# Substitutions in a minibinder against a MarR family regulator

The starting design was a helical minibinder of 64 residues, for which no reliable placement on the target could be predicted. The target was a MarR family transcriptional regulator from Desulfovibrio vulgaris. All structures and binding changes described here were computed from modelled interfaces, not measured.

Target sequence: MVEENPREGFGMTVGEVARQWRILLDARLKPLGLSFSRWAVLVTLHFEGPMSQVELARYIGVEAPSLVRQLDKLEKEGLVRRVQHPADRRIKVVEIDPRAFSICEKVRAMALQLRDEVFEGIDEPTIRAAHQALLTIRDRMARMQA

Starting design: RKSISELIEELVELLRETMEEYGEPRAAIKAFEEYSEKNAENEEEVIELGQAFVDFLYEWRYSR

Computed backbone of the complex, before any changes:
């Protein structure tokens, strides 16, 4: 049996897992009326707090015009608000509205259900080690970009 | 029975203490959720506490 080099293909595997995880979650949320753009905006603002439209688009990985259109819809529904940045009125900061919290709870519940299914048969120490490695890598890469 | 103003003041203080200890919004979310579940008596109070929480995060991020 040939032992695989754990570094080989690592980045490609991370990308594939991230994509497939999102696809599976989206499929579970779509029947609830929660498109990717809708749930991603709300969940990001809920867990990361208010941020500018530019930061939000970058965080989610979508184009700014698409985000603006989605924010228009969410704001009309009373689920988000756009306010001016206190130091620079040209910057629009996006805030979640508490009326959206129940939607975020539904997304979290489905994410946890999916997580349990994805993790089936993998022991806790292995999951913990993998997660810690990914956090370390993320933080290192963030510092490399500073 | 505490007024909504008293609940908001307690929540903001809890959030302030939480951010001093952990320094990240996700810790504040957990504190808010636990406080709201324990103390809010109706949907209107949940919404008002939620607004105070969102306002807190905005001020924490942009008031410096």
């Amino acid at each position: 049996m040939v032992e695989e080099n754990p570094r080989e293909g690592f980045g490609m595997t991370v990308g594939e897992v991230a994509r497939q995880w999102r696809i599976l979650l989206d499929a579970r949320l779509k029947p609830l009326g929660l498109s990717f753009s809708r749930w991603a905006v709300l969940v990001t603002l809920h867990f990361e707090g208010p941020m500018s439209q530019v930061e939000l688009a970058r965080y989610i990985g979508v184009e700014a015009p698409s985000l603006v259109r989605q924010l228009d819809k969410l704001e009309k529904e009373g689920l988000v608000r756009r306010v001016q940045h206190p130091a620079d009125r040209r910057i629009k900061v996006v805030e979640i509205d508490p009326r959206a919290f129940s939607i975020c709870e539904k997304v979290r519940a489905m994410a946890l259900q999916l997580r349990d299914e994805v993790f089936e048969g993998i022991d806790e120490p292995t999951i913990r080690a993998a997660h810690q490695a990914l956090l370390t890598i993320r933080d290192r890469m963030a510092r490399m970009q500073a | 029975r505490k007024s909504i103003s008293e609940l908001i003041e307690e929540l903001v203080e809890l959030l302030r203490e939480t951010m001093e200890e952990y320094g990240e919004p996700r810790a504040a979310i957990k504190a808010f959720e636990e406080y709201s579940e324990k103390n809010a008596e109706n949907e209107e109070e949940v919404i008002e506490l939620g607004q105070a929480f969102v306002d807190f995060l905005y001020e924490w991020r942009y008031s410096r």

1. The first candidate carried Y58R, in the binder's third helix, where the tyrosine had no assignable contacts. Engineered into the starting design, the substitution left predicted binding about the same. The binder still had no settled position, and the substitution was not kept.

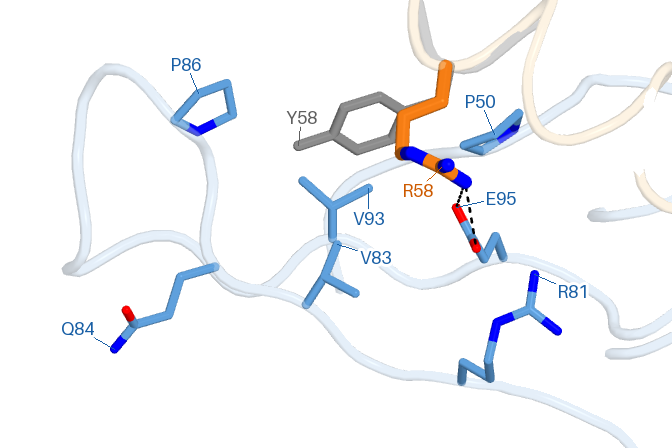
Binder substitution Y58R near target V83, V93 and E95, with the old side chain gray, the new one orange and target residues blue. In every panel, a dashed line is a polar contact in that particular model; the text goes by what most predictions agree on, which may be fewer bonds.

2. E33Y replaced a glutamate in the second helix, likewise without known partners. It seemed to enhance predicted affinity and was carried forward. The binder now had a defined position, with Y33 packing against and hydrogen bonding to target H46 and E105. A neutral hydrogen-bond donor probably suited E105 better than another negative charge.

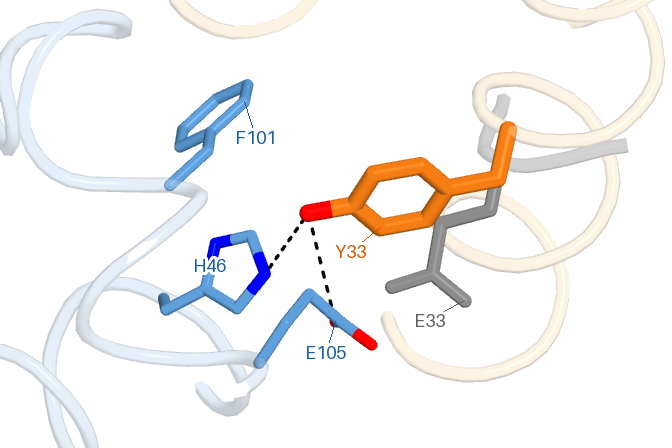
E33Y with target H46, F101 and E105.

3. Y33K exchanged that tyrosine, the partner of target H46 and E105, for lysine. Judged against the best design so far, it conferred greatly diminished predicted binding. The binder lost its defined position, suggesting that a charge complementary to E105 was not sufficient.

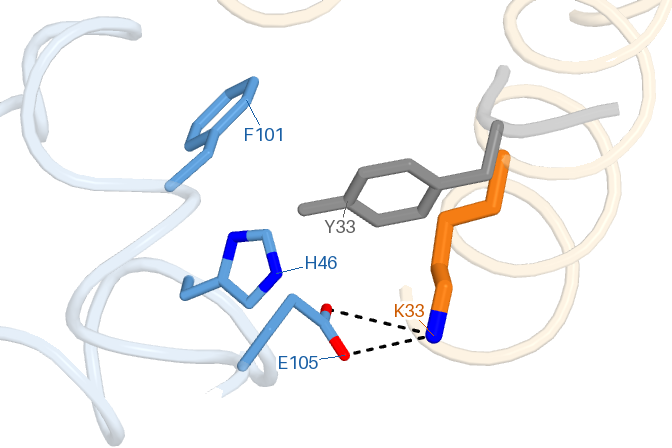
Y33K with target H46, F101 and E105.

4. Y58W enlarged a ring that packed against target V83, P86 and V93 and hydrogen bonded to the Q84 backbone. In silico, affinity declined sharply, and no dependable placement remained. Tryptophan may have been too bulky to reproduce the tyrosine's fit.

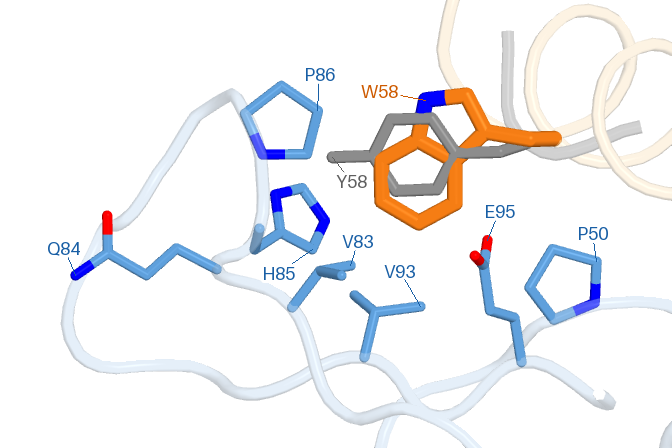
Y58W with target V83, Q84, P86 and V93.

5. Y58V put a short, branched side chain in place of the same ring. Engineered into the best design so far, it greatly loosened modelled binding and left the docking uncertain. Valine presumably could not reach across to the target's strands, and it offered no polar tip.

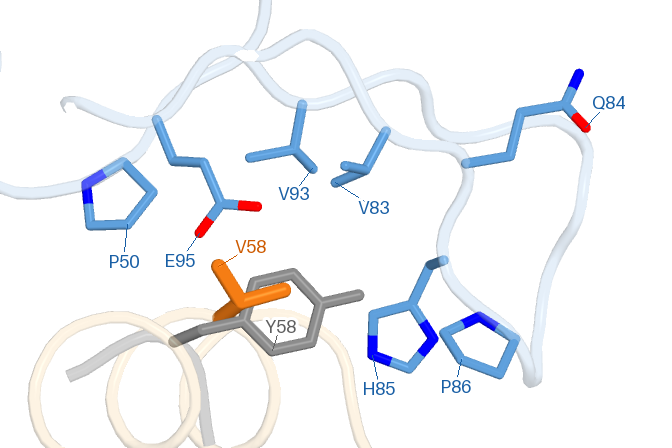
Y58V with target V83, Q84, P86 and V93.

6. Y33L placed leucine where tyrosine met target H46 and E105. It seemed to diminish predicted affinity severely, with no clear binding position. A side chain unable to hydrogen bond was probably a poor match for these polar neighbours.

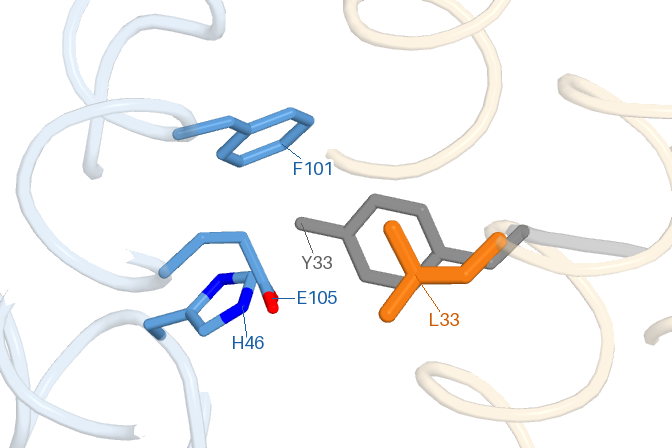
Y33L with target H46, F101 and E105.

7. Y58R was tried again, now replacing a tyrosine seated against target V83, Q84, P86 and V93. Judged against the best design so far, it conferred little change in predicted binding and was not kept. Arginine packed against target P50 and E95 and formed a salt bridge with E95, which may have offset the lost ring contacts.

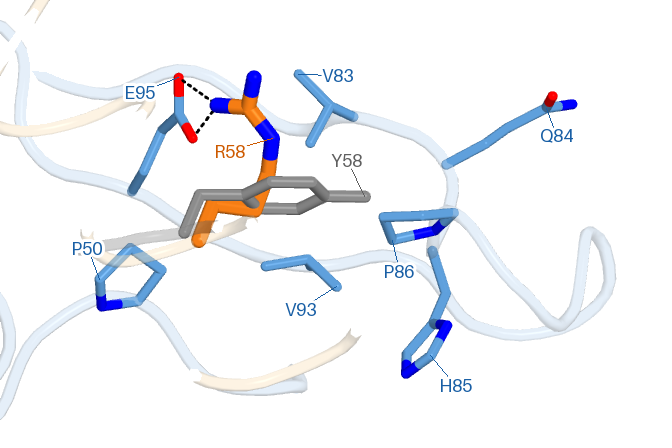
Y58R with target P50, V83, V93 and E95.

8. L57R replaced a third-helix leucine that rested on target P50. In silico, affinity improved, and this candidate became the best design so far. R57 hydrogen bonded to the backbone of target H46 and F47, while binder V54 gained contact with target P98, and binder Y62 with P50. Arginine probably supplied donors for backbone carbonyls that leucine could not satisfy.

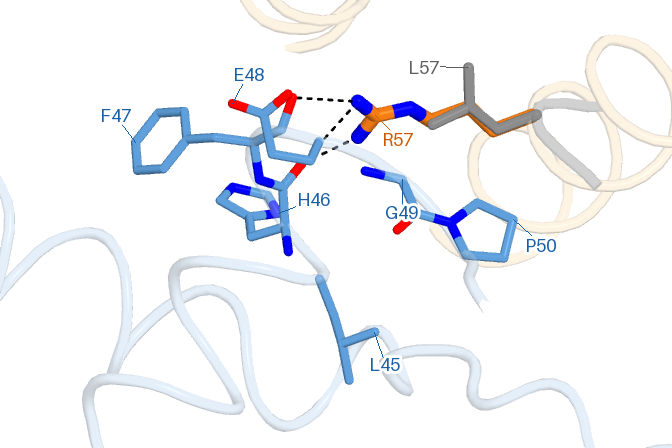
L57R with target H46, F47 and P50.

9. I29L altered the branching of a second-helix residue that packed against target F47. Engineered into the best design so far, it tightened modelled binding and was retained. Leucine touched target H46 as well as F47, suggesting that branching farther from the backbone fitted this surface better.

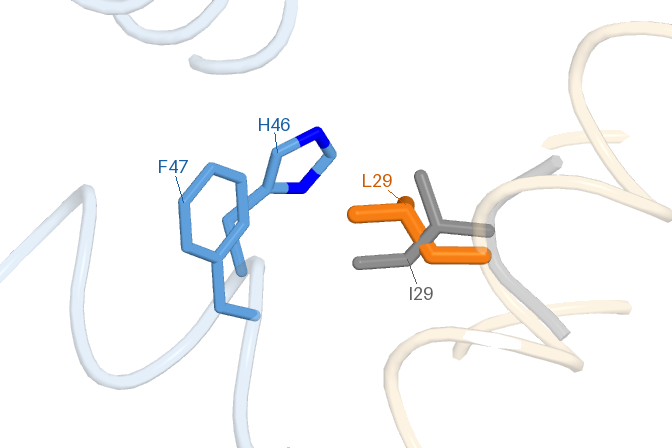
I29L with target H46 and F47.

10. R26N shortened a second-helix arginine that lay against target F47 and formed a salt bridge with E48. It seemed to diminish predicted affinity. Asparagine only grazed F47, and although binder I47 gained contact with target R99, this apparently did not repay the lost packing and charge pair.

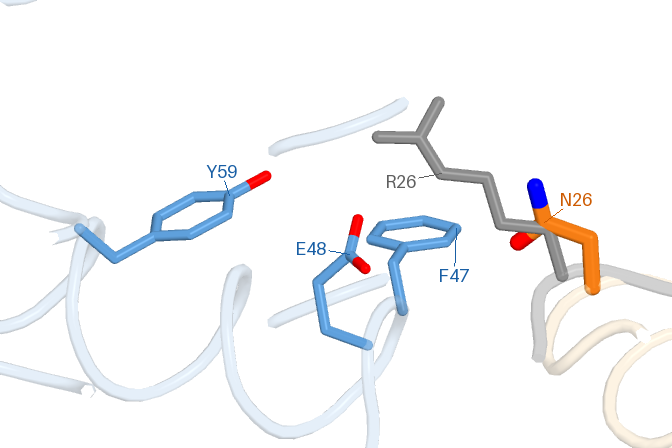
R26N with target F47, E48 and Y59.

11. R26Y offered an aromatic ring in place of the same arginine beside target F47 and E48. Judged against the best design so far, it conferred diminished predicted binding. Tyrosine also made scant contact with F47, so size alone seemed no substitute for a long, positively charged side chain.

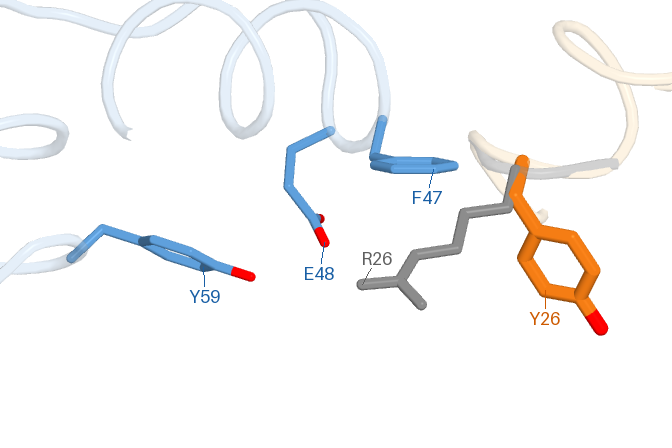
R26Y with target F47, E48 and Y59.

12. R1G removed the side chain at the binder's amino terminus, which had no lasting contact with the target. In silico, affinity was on par with the best design so far. Glycine made no lasting contact either, consistent with a position outside the interface, and R1 stayed.

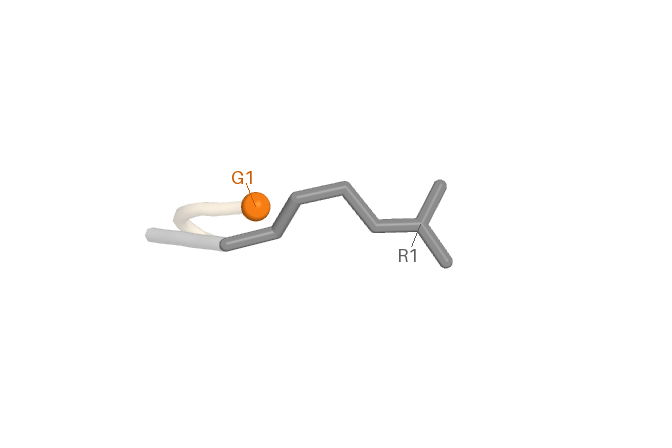
R1G, with no target residue near enough to be drawn.

13. R57L restored leucine where arginine bonded to the backbone of target H46 and F47 and packed against G49. Engineered into the best design so far, it loosened modelled binding. Leucine touched only target P50, and binder Y62 lost its own contact there, supporting the inference that the backbone hydrogen bonds helped seat the helix.

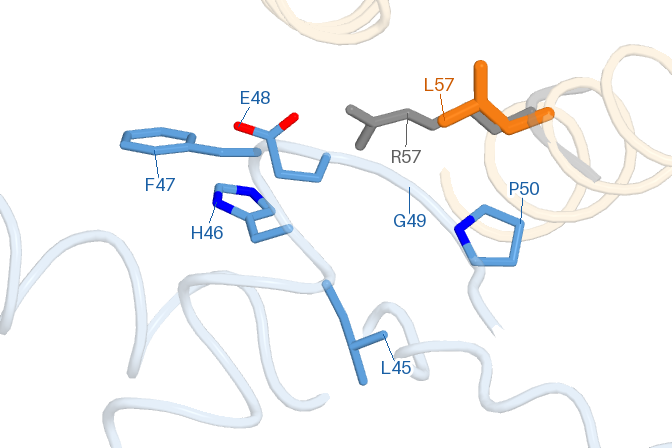
R57L with target H46, F47, G49 and P50.

14. Y58D introduced aspartate where tyrosine now packed against target V83, V93 and E95 and bonded to the Q84 backbone. It seemed to diminish predicted affinity drastically, leaving no reliable placement. Aspartate was probably too short, and its charge may have repelled E95.

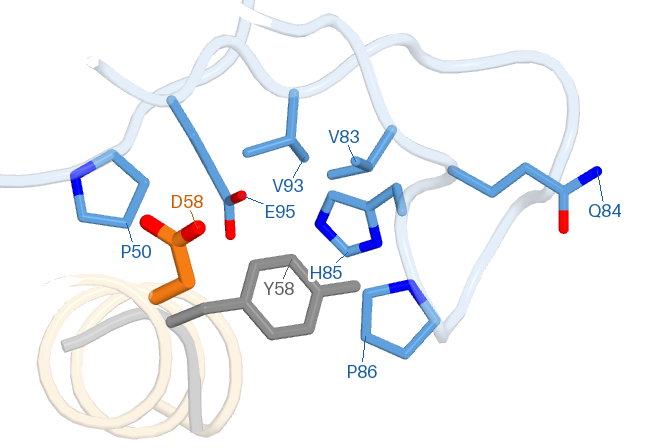
Y58D, laid onto the earlier design's pose, with target V83, Q84, V93 and E95.

15. Y33Q substituted an amide for the ring contacting target H46 and E105. Judged against the best design so far, it conferred essentially no change in predicted binding, and Y33 stayed. Glutamine kept a hydrogen bond to E105, though the H46 contacts vanished and binder Q51 no longer packed against target P98. Given the lysine and leucine results, a neutral donor appeared to matter more than a ring.

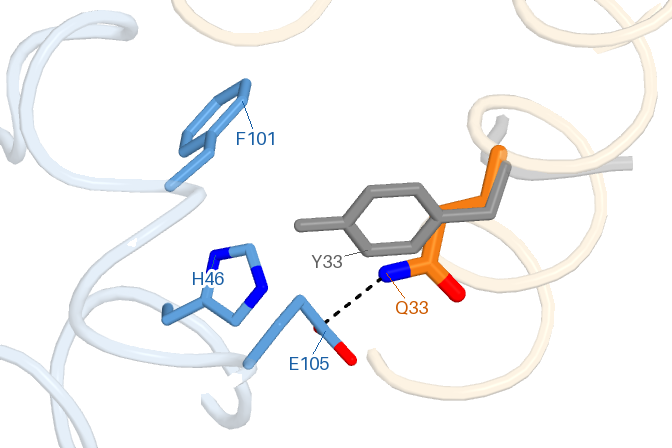
Y33Q with target H46, F101 and E105.

16. Y58R was revisited with R57 and L29 present, replacing the tyrosine against target V83, Q84, V93 and E95. In silico, affinity was on par with the best design so far, which kept Y58. Arginine again packed against E95 and formed a salt bridge with it, but lay near the positive charge of target R81, perhaps limiting the benefit.

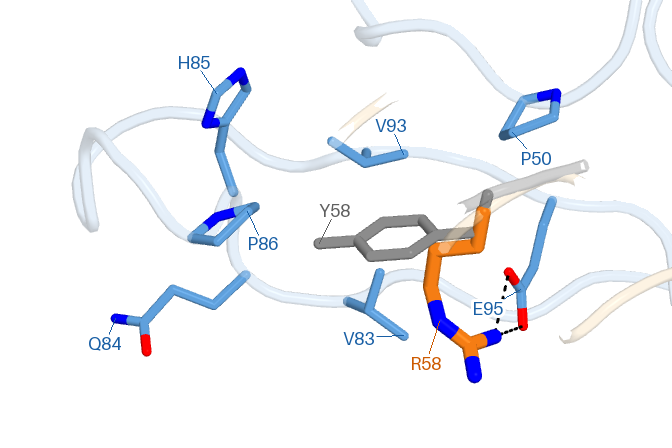
Y58R with target V83, Q84, V93 and E95.

17. L29H put a polar ring in place of the leucine against target H46 and F47. Engineered into the best design so far, it loosened modelled binding. Histidine kept both contacts and hydrogen bonded to H46, but binder Y33 lost its hold on that residue. The new bond may thus have come at the cost of a better arrangement.

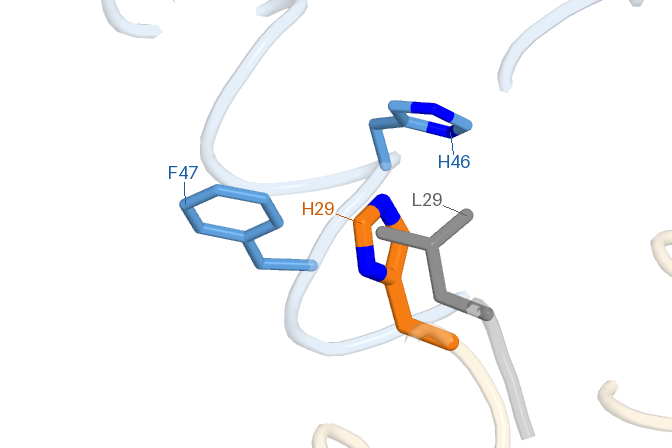
L29H with target H46 and F47.

18. F53L reduced the size of a third-helix residue that packed against target F101. It seemed to enhance predicted affinity and was carried forward. Leucine still met F101, and binder I47 gained contact with target R99. The smaller side chain may have let the helix settle closer, although the contacts explained the gain only in part.

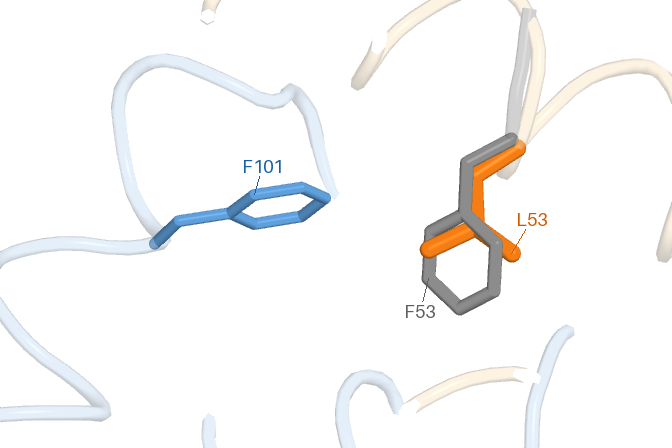
F53L with target F101.

19. I47P introduced proline into the binder's third helix, where isoleucine packed against target P98 and R99. Judged against the best design so far, it conferred greatly diminished predicted binding, and the docking became uncertain. Proline lacks a backbone amide hydrogen and may have distorted the helix as well as removing the packing.

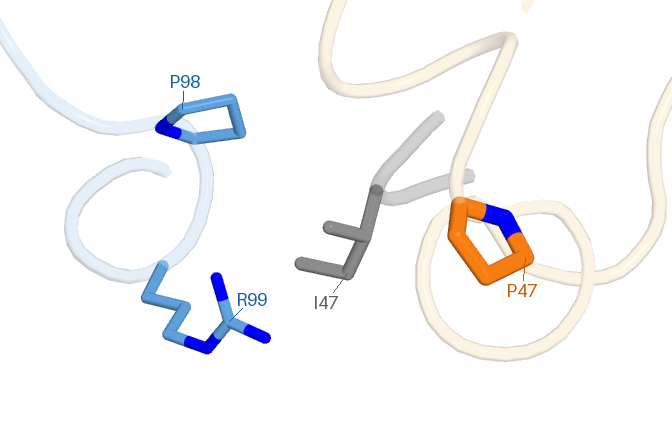
I47P, laid onto the earlier design's pose, with target P98 and R99.

The best design overall was candidate 18, which carried I29L + E33Y + F53L + L57R. It had a confidently modelled interface and was predicted to bind far better than the starting design.

Final design: RKSISELIEELVELLRETMEEYGEPRAALKAFYEYSEKNAENEEEVIELGQALVDFRYEWRYSR

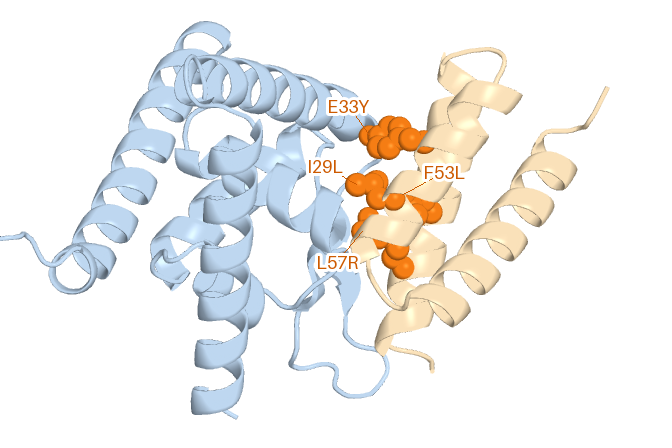
The final complex, with the target pale blue, the binder pale orange and side chains that differ from the start as orange spheres.

For this target, the predictions favored an interface carried by the binder's second and third helices. On the second, they favored arginine at 26 beside target F47 and E48, leucine at 29 against H46 and F47, and a neutral hydrogen-bond donor, tyrosine or glutamine, at 33 facing E105. On the third, they favored isoleucine at 47 against target P98 and R99, leucine at 53 against F101, and arginine at 57 for the H46 and F47 backbone. Position 58 suited a long side chain with a polar tip, tyrosine or arginine, near target E95. Binder R61, paired with target E55, and binder Y62, against P50, H85, P86 and V93, extended the interface but were never varied.

The predictions weighed most heavily against lysine or leucine at 33, proline at 47, and tryptophan, valine or aspartate at 58. They also disfavored asparagine or tyrosine at 26, histidine at 29, glutamate at 33 and leucine at 57.